# Side-chain choices in a minibinder for a gene transfer agent-like protein

The target, a gene transfer agent (GTA) like protein from Nitrobacteraceae: MTDECARTVTWDETTHNLSLNRPWVRNVLSYRGIPGENGSSLTSVMNRFETGTYSIEDVERVLELGLIGAGMPERDADALLNQYVRTKPLADNAGIAAGLVVALFLGANKETA

The starting binder, 72 residues long: SKEKIRQARIKQYEQTRQMVIDLMEELKAETKEMLDAGDPPEEVYAMAASMQKFLDRMEANVERDLAEARAE

The binder's first helix lies along a helical stretch of the target from Asp92 to Lys110, beside a strand carrying Arg7 and Thr10. Its second helix covers target Met46, Phe49 and Glu50. All structures and binding effects here are computed, not measured.

Each round changes the template, meaning the best binder so far. Changed residues always belong to the binder, and the residues they touch to the target.

## The central helical surface

Problem 1. Valines go in place of Gln12, which hydrogen-bonds to Asn93 and the Asp92 backbone, and Leu23, which rests on Gly99, Val102 and Ala103. Does the modelled complex tighten or loosen?

Solution. It loosens greatly, leaving no reliable pose. Valine may be too short at either position.

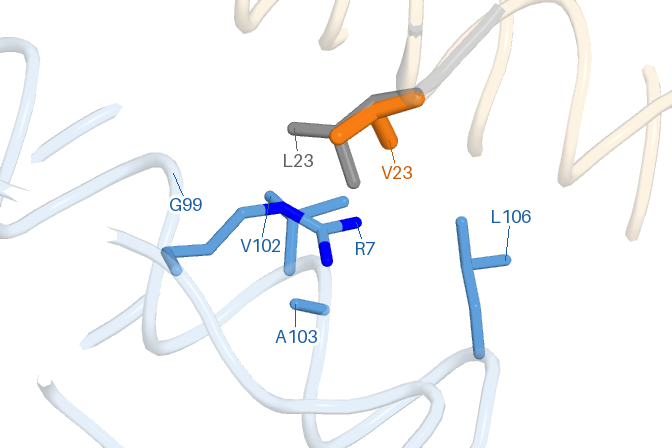
Valine (orange) in place of Leu23 (gray), laid onto the template's pose, with target Gly99, Val102 and Ala103 in blue. Here and below, any dashes link polar atoms that lie close in one sampled model; the discussion ignores those that don't recur across predictions.

Problem 2. Thr16 lies against Gly95, while Arg57 grazes Glu50 and Thr51. With arginine in place of Thr16 and tyrosine in place of Arg57, is binding more or less avid?

Solution. Far less avid, the prediction suggests, and the binder's placement is uncertain. Arginine may not fit against Gly95.

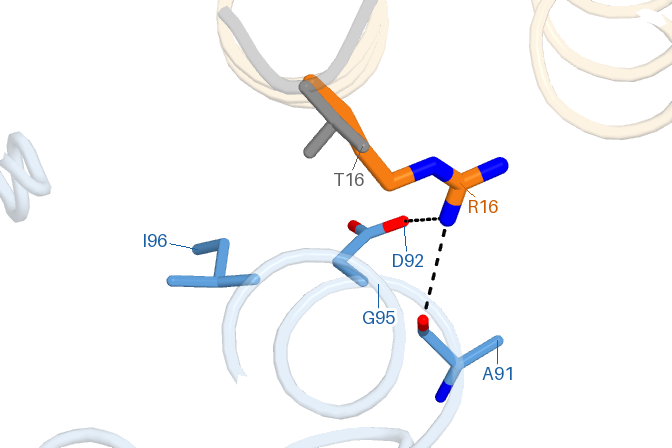
Arginine in place of Thr16, near target Asp92 and Gly95.

Problem 3. Phe54 covers Met46, Phe49, Glu50 and Val102, and Met58 meets Ala98. Do serine in place of Phe54 and glycine in place of Met58 make a weaker binder?

Solution. Yes, much weaker by prediction, with no settled pose. Both remove nonpolar surface, and glycine may also destabilize the helix.

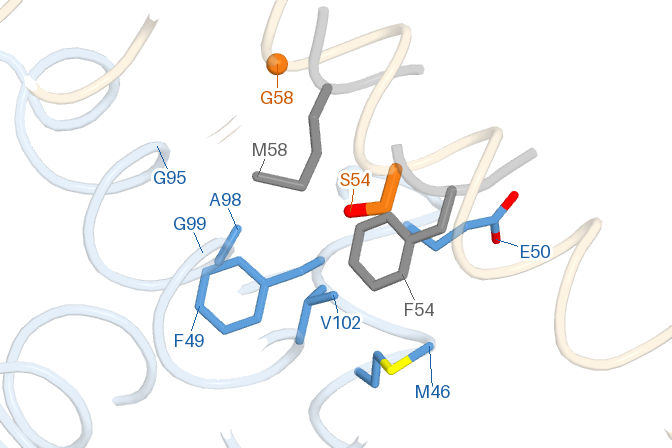
Serine and glycine in place of Phe54 and Met58, near target Phe49, Ala98 and Val102.

Problem 4. Tyr13 leans on Asp92 and hydrogen-bonds to it, and Thr16 meets Gly95. With valine in place of Tyr13 and isoleucine in place of Thr16, would the binder hold more firmly?

Solution. No, far less firmly in the model, which cannot place it reliably. Lost ring packing or crowding at Gly95 could be responsible.

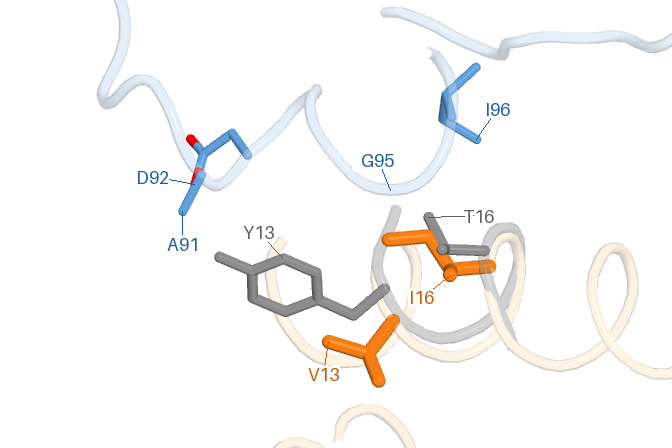
Valine and isoleucine in place of Tyr13 and Thr16, near target Asp92 and Gly95.

Problem 5. Phenylalanine goes in place of Leu23, which covers Gly99, Val102 and Ala103, and aspartate in place of Glu26, salt-bridged to Arg7 near the like-charged Glu4. Does this outperform the template?

Solution. No, predicted binding falls far short, and the contacts are unresolved. The ring may be too bulky, or aspartate too short.

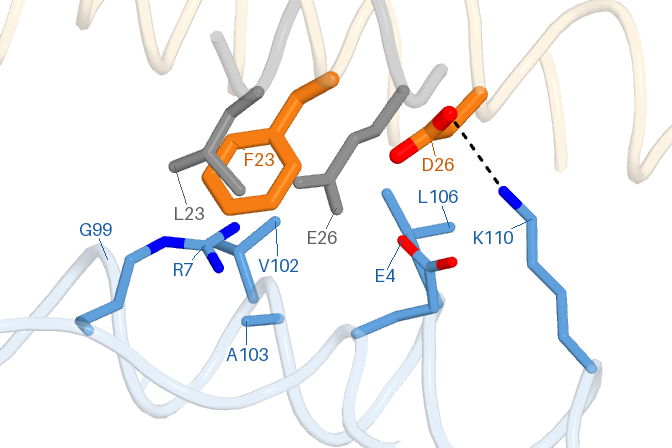
Phenylalanine and aspartate in place of Leu23 and Glu26, near target Arg7, Gly99 and Ala103.

## The Phe49 patch and the polar margins

Problem 6. Phe54 contacts Met46, Phe49, Glu50 and Val102. Does valine in place of Phe54 tighten or loosen the modelled complex?

Solution. It loosens it. Valine keeps the same partners, while binder Ser50 and Lys53 gain contact with Glu50, and binder Arg57 with Gly52. The small, β-branched side chain probably fills the patch less well.

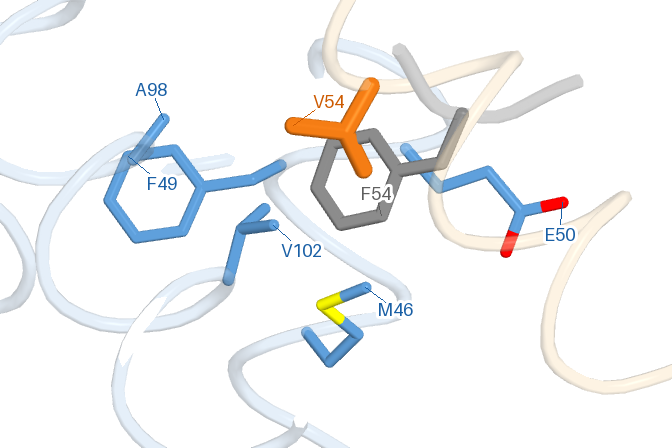
Valine in place of Phe54, near target Met46, Phe49 and Val102.

Problem 7. Lys11 forms a salt bridge with Glu13, and Lys53 brushes Glu50. With aspartate in place of Lys11 and leucine in place of Lys53, is binding more or less avid?

Solution. Less avid, as computed. Neither new residue keeps a steady contact, and losing positive charge near these glutamates is a likely cost.

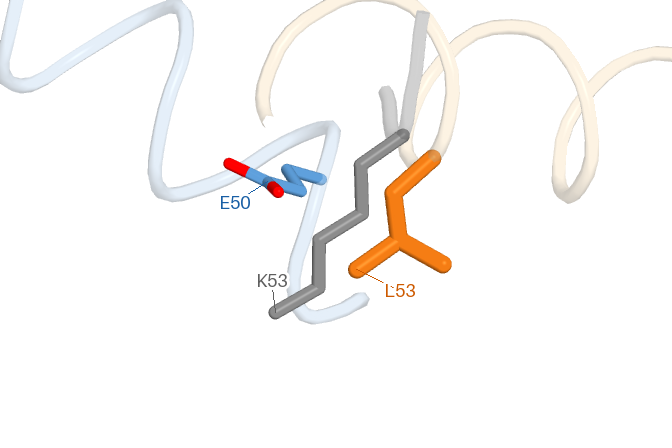
Leucine in place of Lys53, near target Glu50.

Problem 8. Gln12 hydrogen-bonds to Asp92 and Asn93, and Glu30 pairs with Lys110. Do histidine in place of Gln12 and glycine in place of Glu30 weaken binding?

Solution. Yes, predicted binding is far weaker, without a dependable pose. Histidine may fit poorly, while glycine cannot form the salt bridge and may loosen the helix.

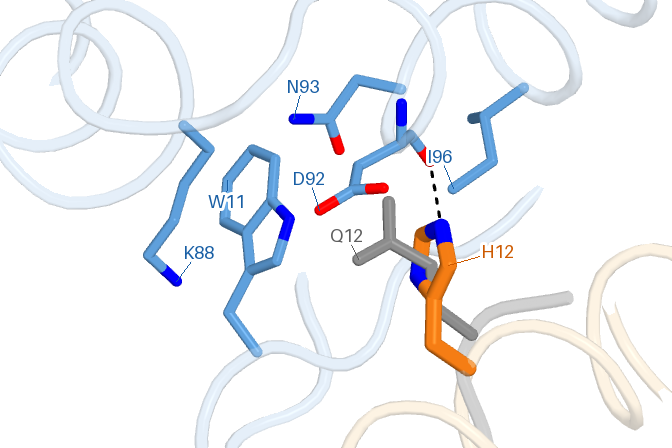
Histidine in place of Gln12, near target Asp92 and Asn93.

Problem 9. Leucine goes in place of Gln12, hydrogen-bonded to Asp92 and Asn93, and valine in place of Arg57, which skims Glu50 and Thr51. Would the binder hold more firmly?

Solution. Yes, far more firmly in the model, and this becomes the template. Leu12 lies against Asp92 and Asn93, Val57 meets Glu50, and binder Gln15 trades a hydrogen bond to Thr10 for packing. Nonpolar contact may avoid the cost of stripping water from polar side chains, though neither change can be credited alone.

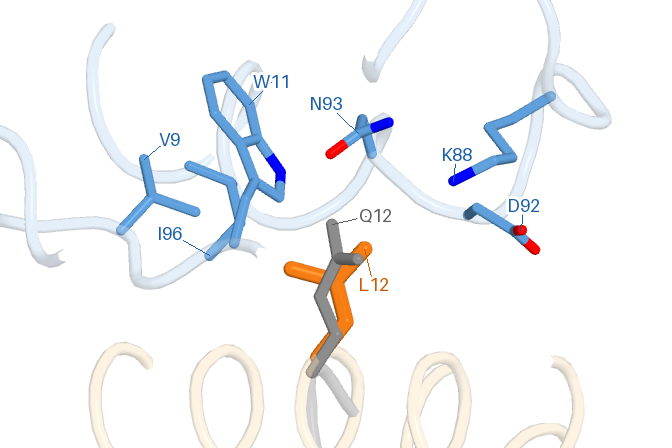
Leucine in place of Gln12, near target Asp92, Asn93 and Ile96.

Problem 10. Tyrosine goes in place of Leu12, which touches Asp92 and Asn93, and tryptophan in place of Met58, which touches Ala98. Does this outperform the new template?

Solution. No, its computed binding is far poorer, and no clear pose emerges. Either ring may be too large.

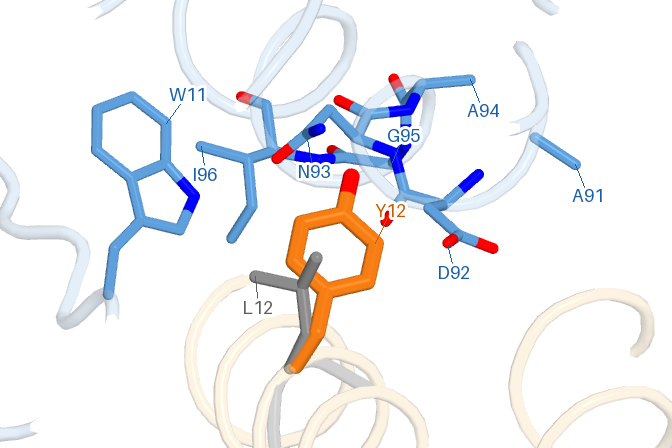
Tyrosine in place of Leu12, laid onto the template's pose near target Asp92 and Asn93.

## The strand edge and Asp92

Problem 11. Gln15 rests on Thr10 and hydrogen-bonds to its backbone. Does methionine in place of Gln15 tighten or loosen the modelled complex?

Solution. It loosens it greatly, leaving the contacts uncertain. Methionine lacks the amide, so the bond to the strand is probably important.

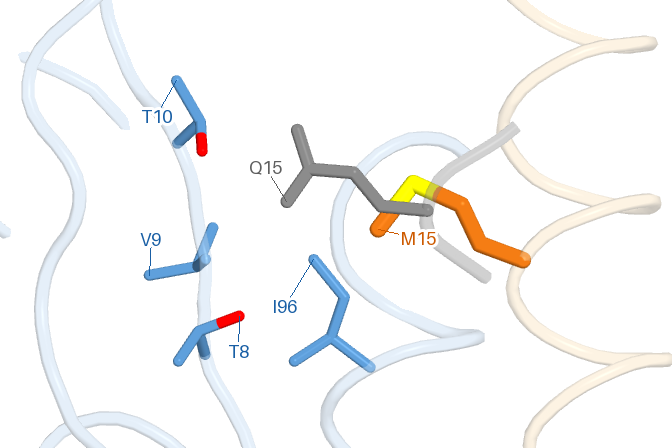
Methionine in place of Gln15, near target Val9 and Thr10.

Problem 12. Histidine goes in place of Gln15, bonded to the Thr10 backbone, and aspartate in place of Lys53, which grazes Glu50. Is binding more or less avid?

Solution. Far less avid by prediction, with no trustworthy pose. Histidine may miss the backbone bond, and aspartate may repel Glu50.

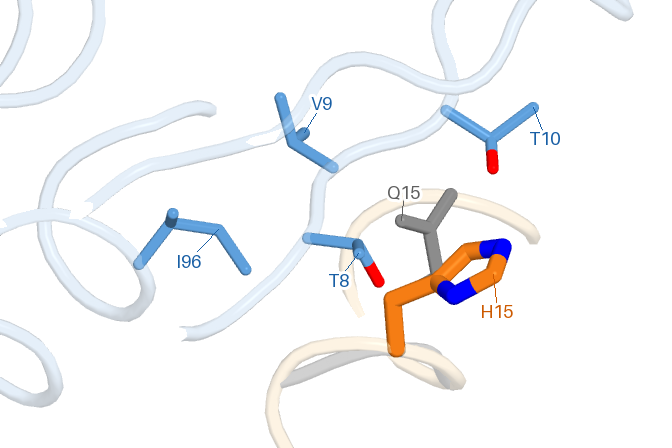
Histidine in place of Gln15, laid onto the template's pose near target Thr10.

Problem 13. Arg9 and Tyr13 both press against Asp92, adding a salt bridge and a hydrogen bond respectively. Do tyrosine in place of Arg9 and arginine in place of Tyr13 weaken binding?

Solution. Yes, severely in the model, where placement becomes uncertain. Charge and ring apparently cannot trade places around Asp92.

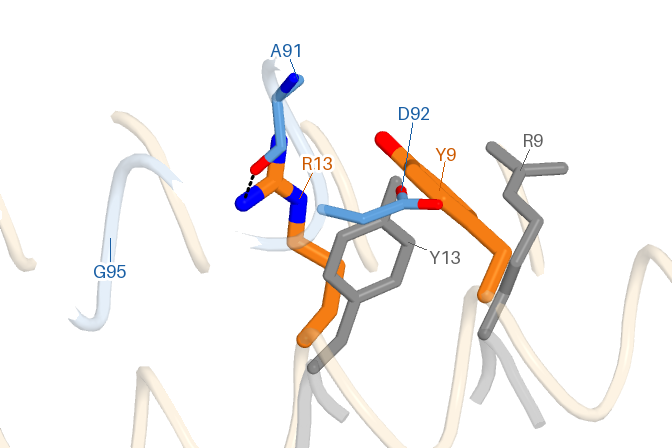
Tyrosine and arginine in place of Arg9 and Tyr13, near target Asp92.

Problem 14. Glu26 forms a salt bridge with Arg7. With tyrosine in place of Glu26, would the binder hold more firmly?

Solution. No, the predicted hold is about the same, so the template stays. Tyrosine touches Glu4 and Leu106 and hydrogen-bonds to Glu4 and the Gly107 backbone, while binder Leu27 gains contact with Leu106. These gains may just offset the lost bridge.

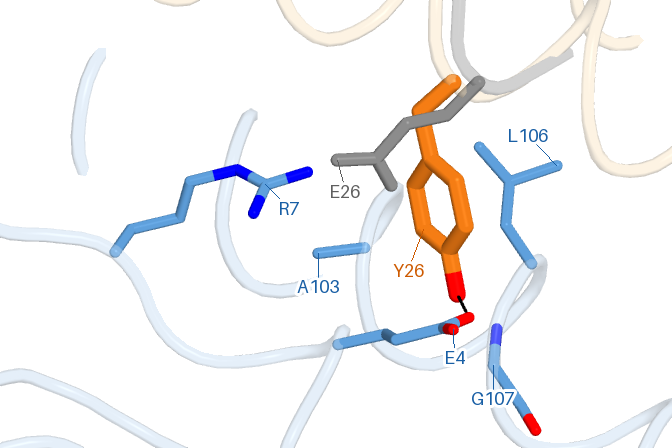
Tyrosine in place of Glu26, near target Glu4, Arg7 and Leu106.

Problem 15. Tyr13 lies against Asp92 and hydrogen-bonds to it. Does the variant with phenylalanine in place of Tyr13 outperform the template?

Solution. Yes, predicted binding improves, and the change is kept. The ring still touches Asp92, binder Leu27 meets Leu106, and binder Lys53 forms a salt bridge with Glu50. The ring seems to be what matters, though the contacts do not show why losing the hydroxyl helps.

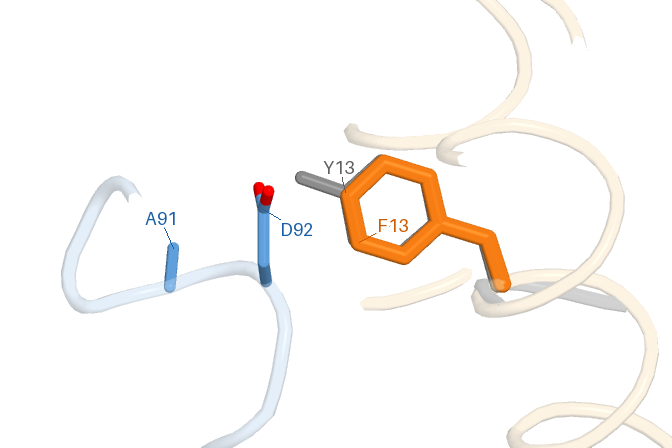
Phenylalanine in place of Tyr13, near target Ala91 and Asp92.

## Around Val102 and Leu106

Problem 16. Tyrosine goes in place of Arg9, salt-bridged to Asp92, and arginine in place of Leu23, seated on Gly99, Val102 and Ala103. Does the modelled complex tighten or loosen?

Solution. It loosens sharply, with no credible pose. Losing a salt bridge and burying a charge on nonpolar surface are both plausible causes.

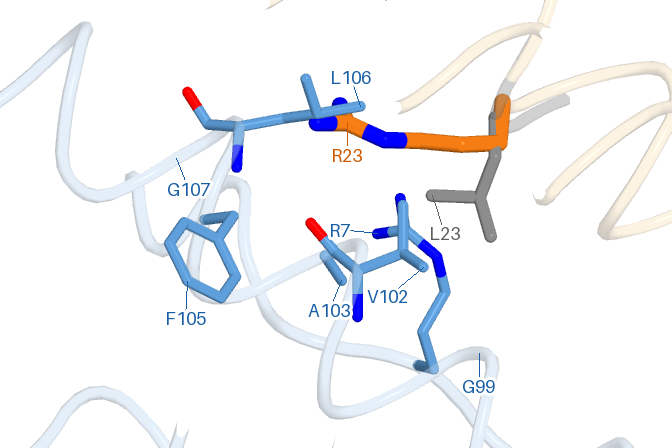
Arginine in place of Leu23, laid onto the template's pose near target Gly99, Val102 and Ala103.

Problem 17. Lys53 pairs with Glu50, and Phe54 covers Met46, Phe49, Glu50 and Val102. With alanine in place of Lys53 and tyrosine in place of Phe54, is binding more or less avid?

Solution. Much less avid, as computed, and the pose is unresolved. Alanine forfeits the salt bridge, and the added hydroxyl may not suit this largely nonpolar patch.

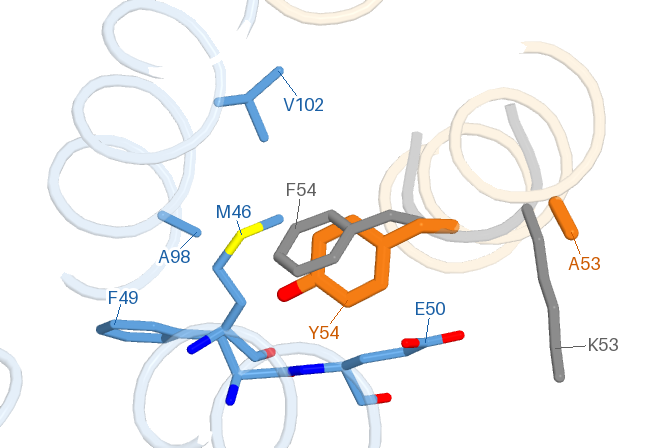
Alanine and tyrosine in place of Lys53 and Phe54, laid onto the template's pose near target Phe49 and Glu50.

Problem 18. Glu30 now only brushes Leu106, Asn109 and Lys110, while Phe54 covers Met46, Phe49, Glu50 and Val102. Do leucines in place of Glu30 and Phe54 make a weaker binder?

Solution. No, predicted binding is stronger, and both changes are kept. Leu30 settles against the residues glutamate only brushed, Leu54 retains the ring's partners, and binder Lys53 adds packing against Glu50. Closer nonpolar contact may explain the gain, but each leucine's share is unknown.

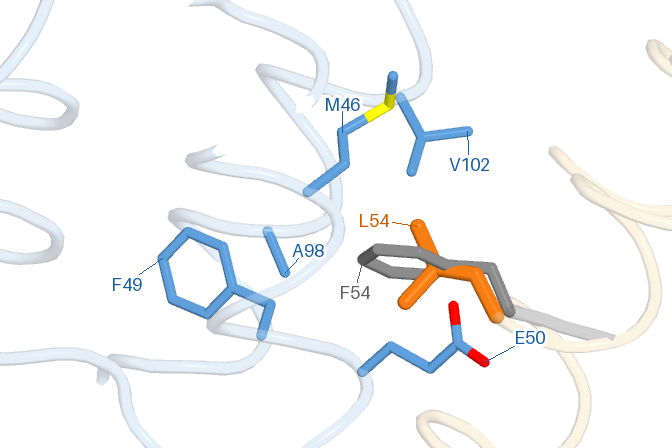
Leucine in place of Phe54, near target Met46, Phe49 and Val102.

## The whole interface

The best design carries Leu12, Phe13, Leu30, Leu54 and Val57, and is predicted to bind far better than the start: SKEKIRQARIKLFEQTRQMVIDLMEELKALTKEMLDAGDPPEEVYAMAASMQKLLDVMEANVERDLAEARAE

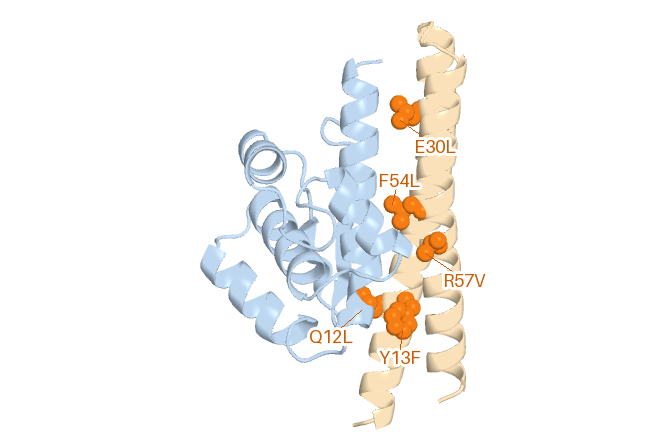
The final complex, with the target pale blue, the binder pale orange and side chains that differ from the start as orange spheres.

The predictions favor a nonpolar binder face, with Met19 and Leu23 around target Gly99, Leu27 and Leu30 against Leu106, Met51 and Leu54 over Met46 and Val102, and Met58 on Ala98. Around target Asp92, they favor Arg9 for charge, with Leu12 and Phe13 for packing. At the margins, they favor the Gln15 amide against the Thr10 backbone, Lys11 near target Glu13, and Lys53 and Val57 beside Glu50. Binder position 26 accepts glutamate or tyrosine.

Single changes argue against methionine at binder position 15 and valine at 54. Paired changes, less conclusively, argue against helical glycines, larger residues at 16, rings at 12, 23 or 58, charge at 23, hydroxyls at 54, and aspartate at 11 or 53.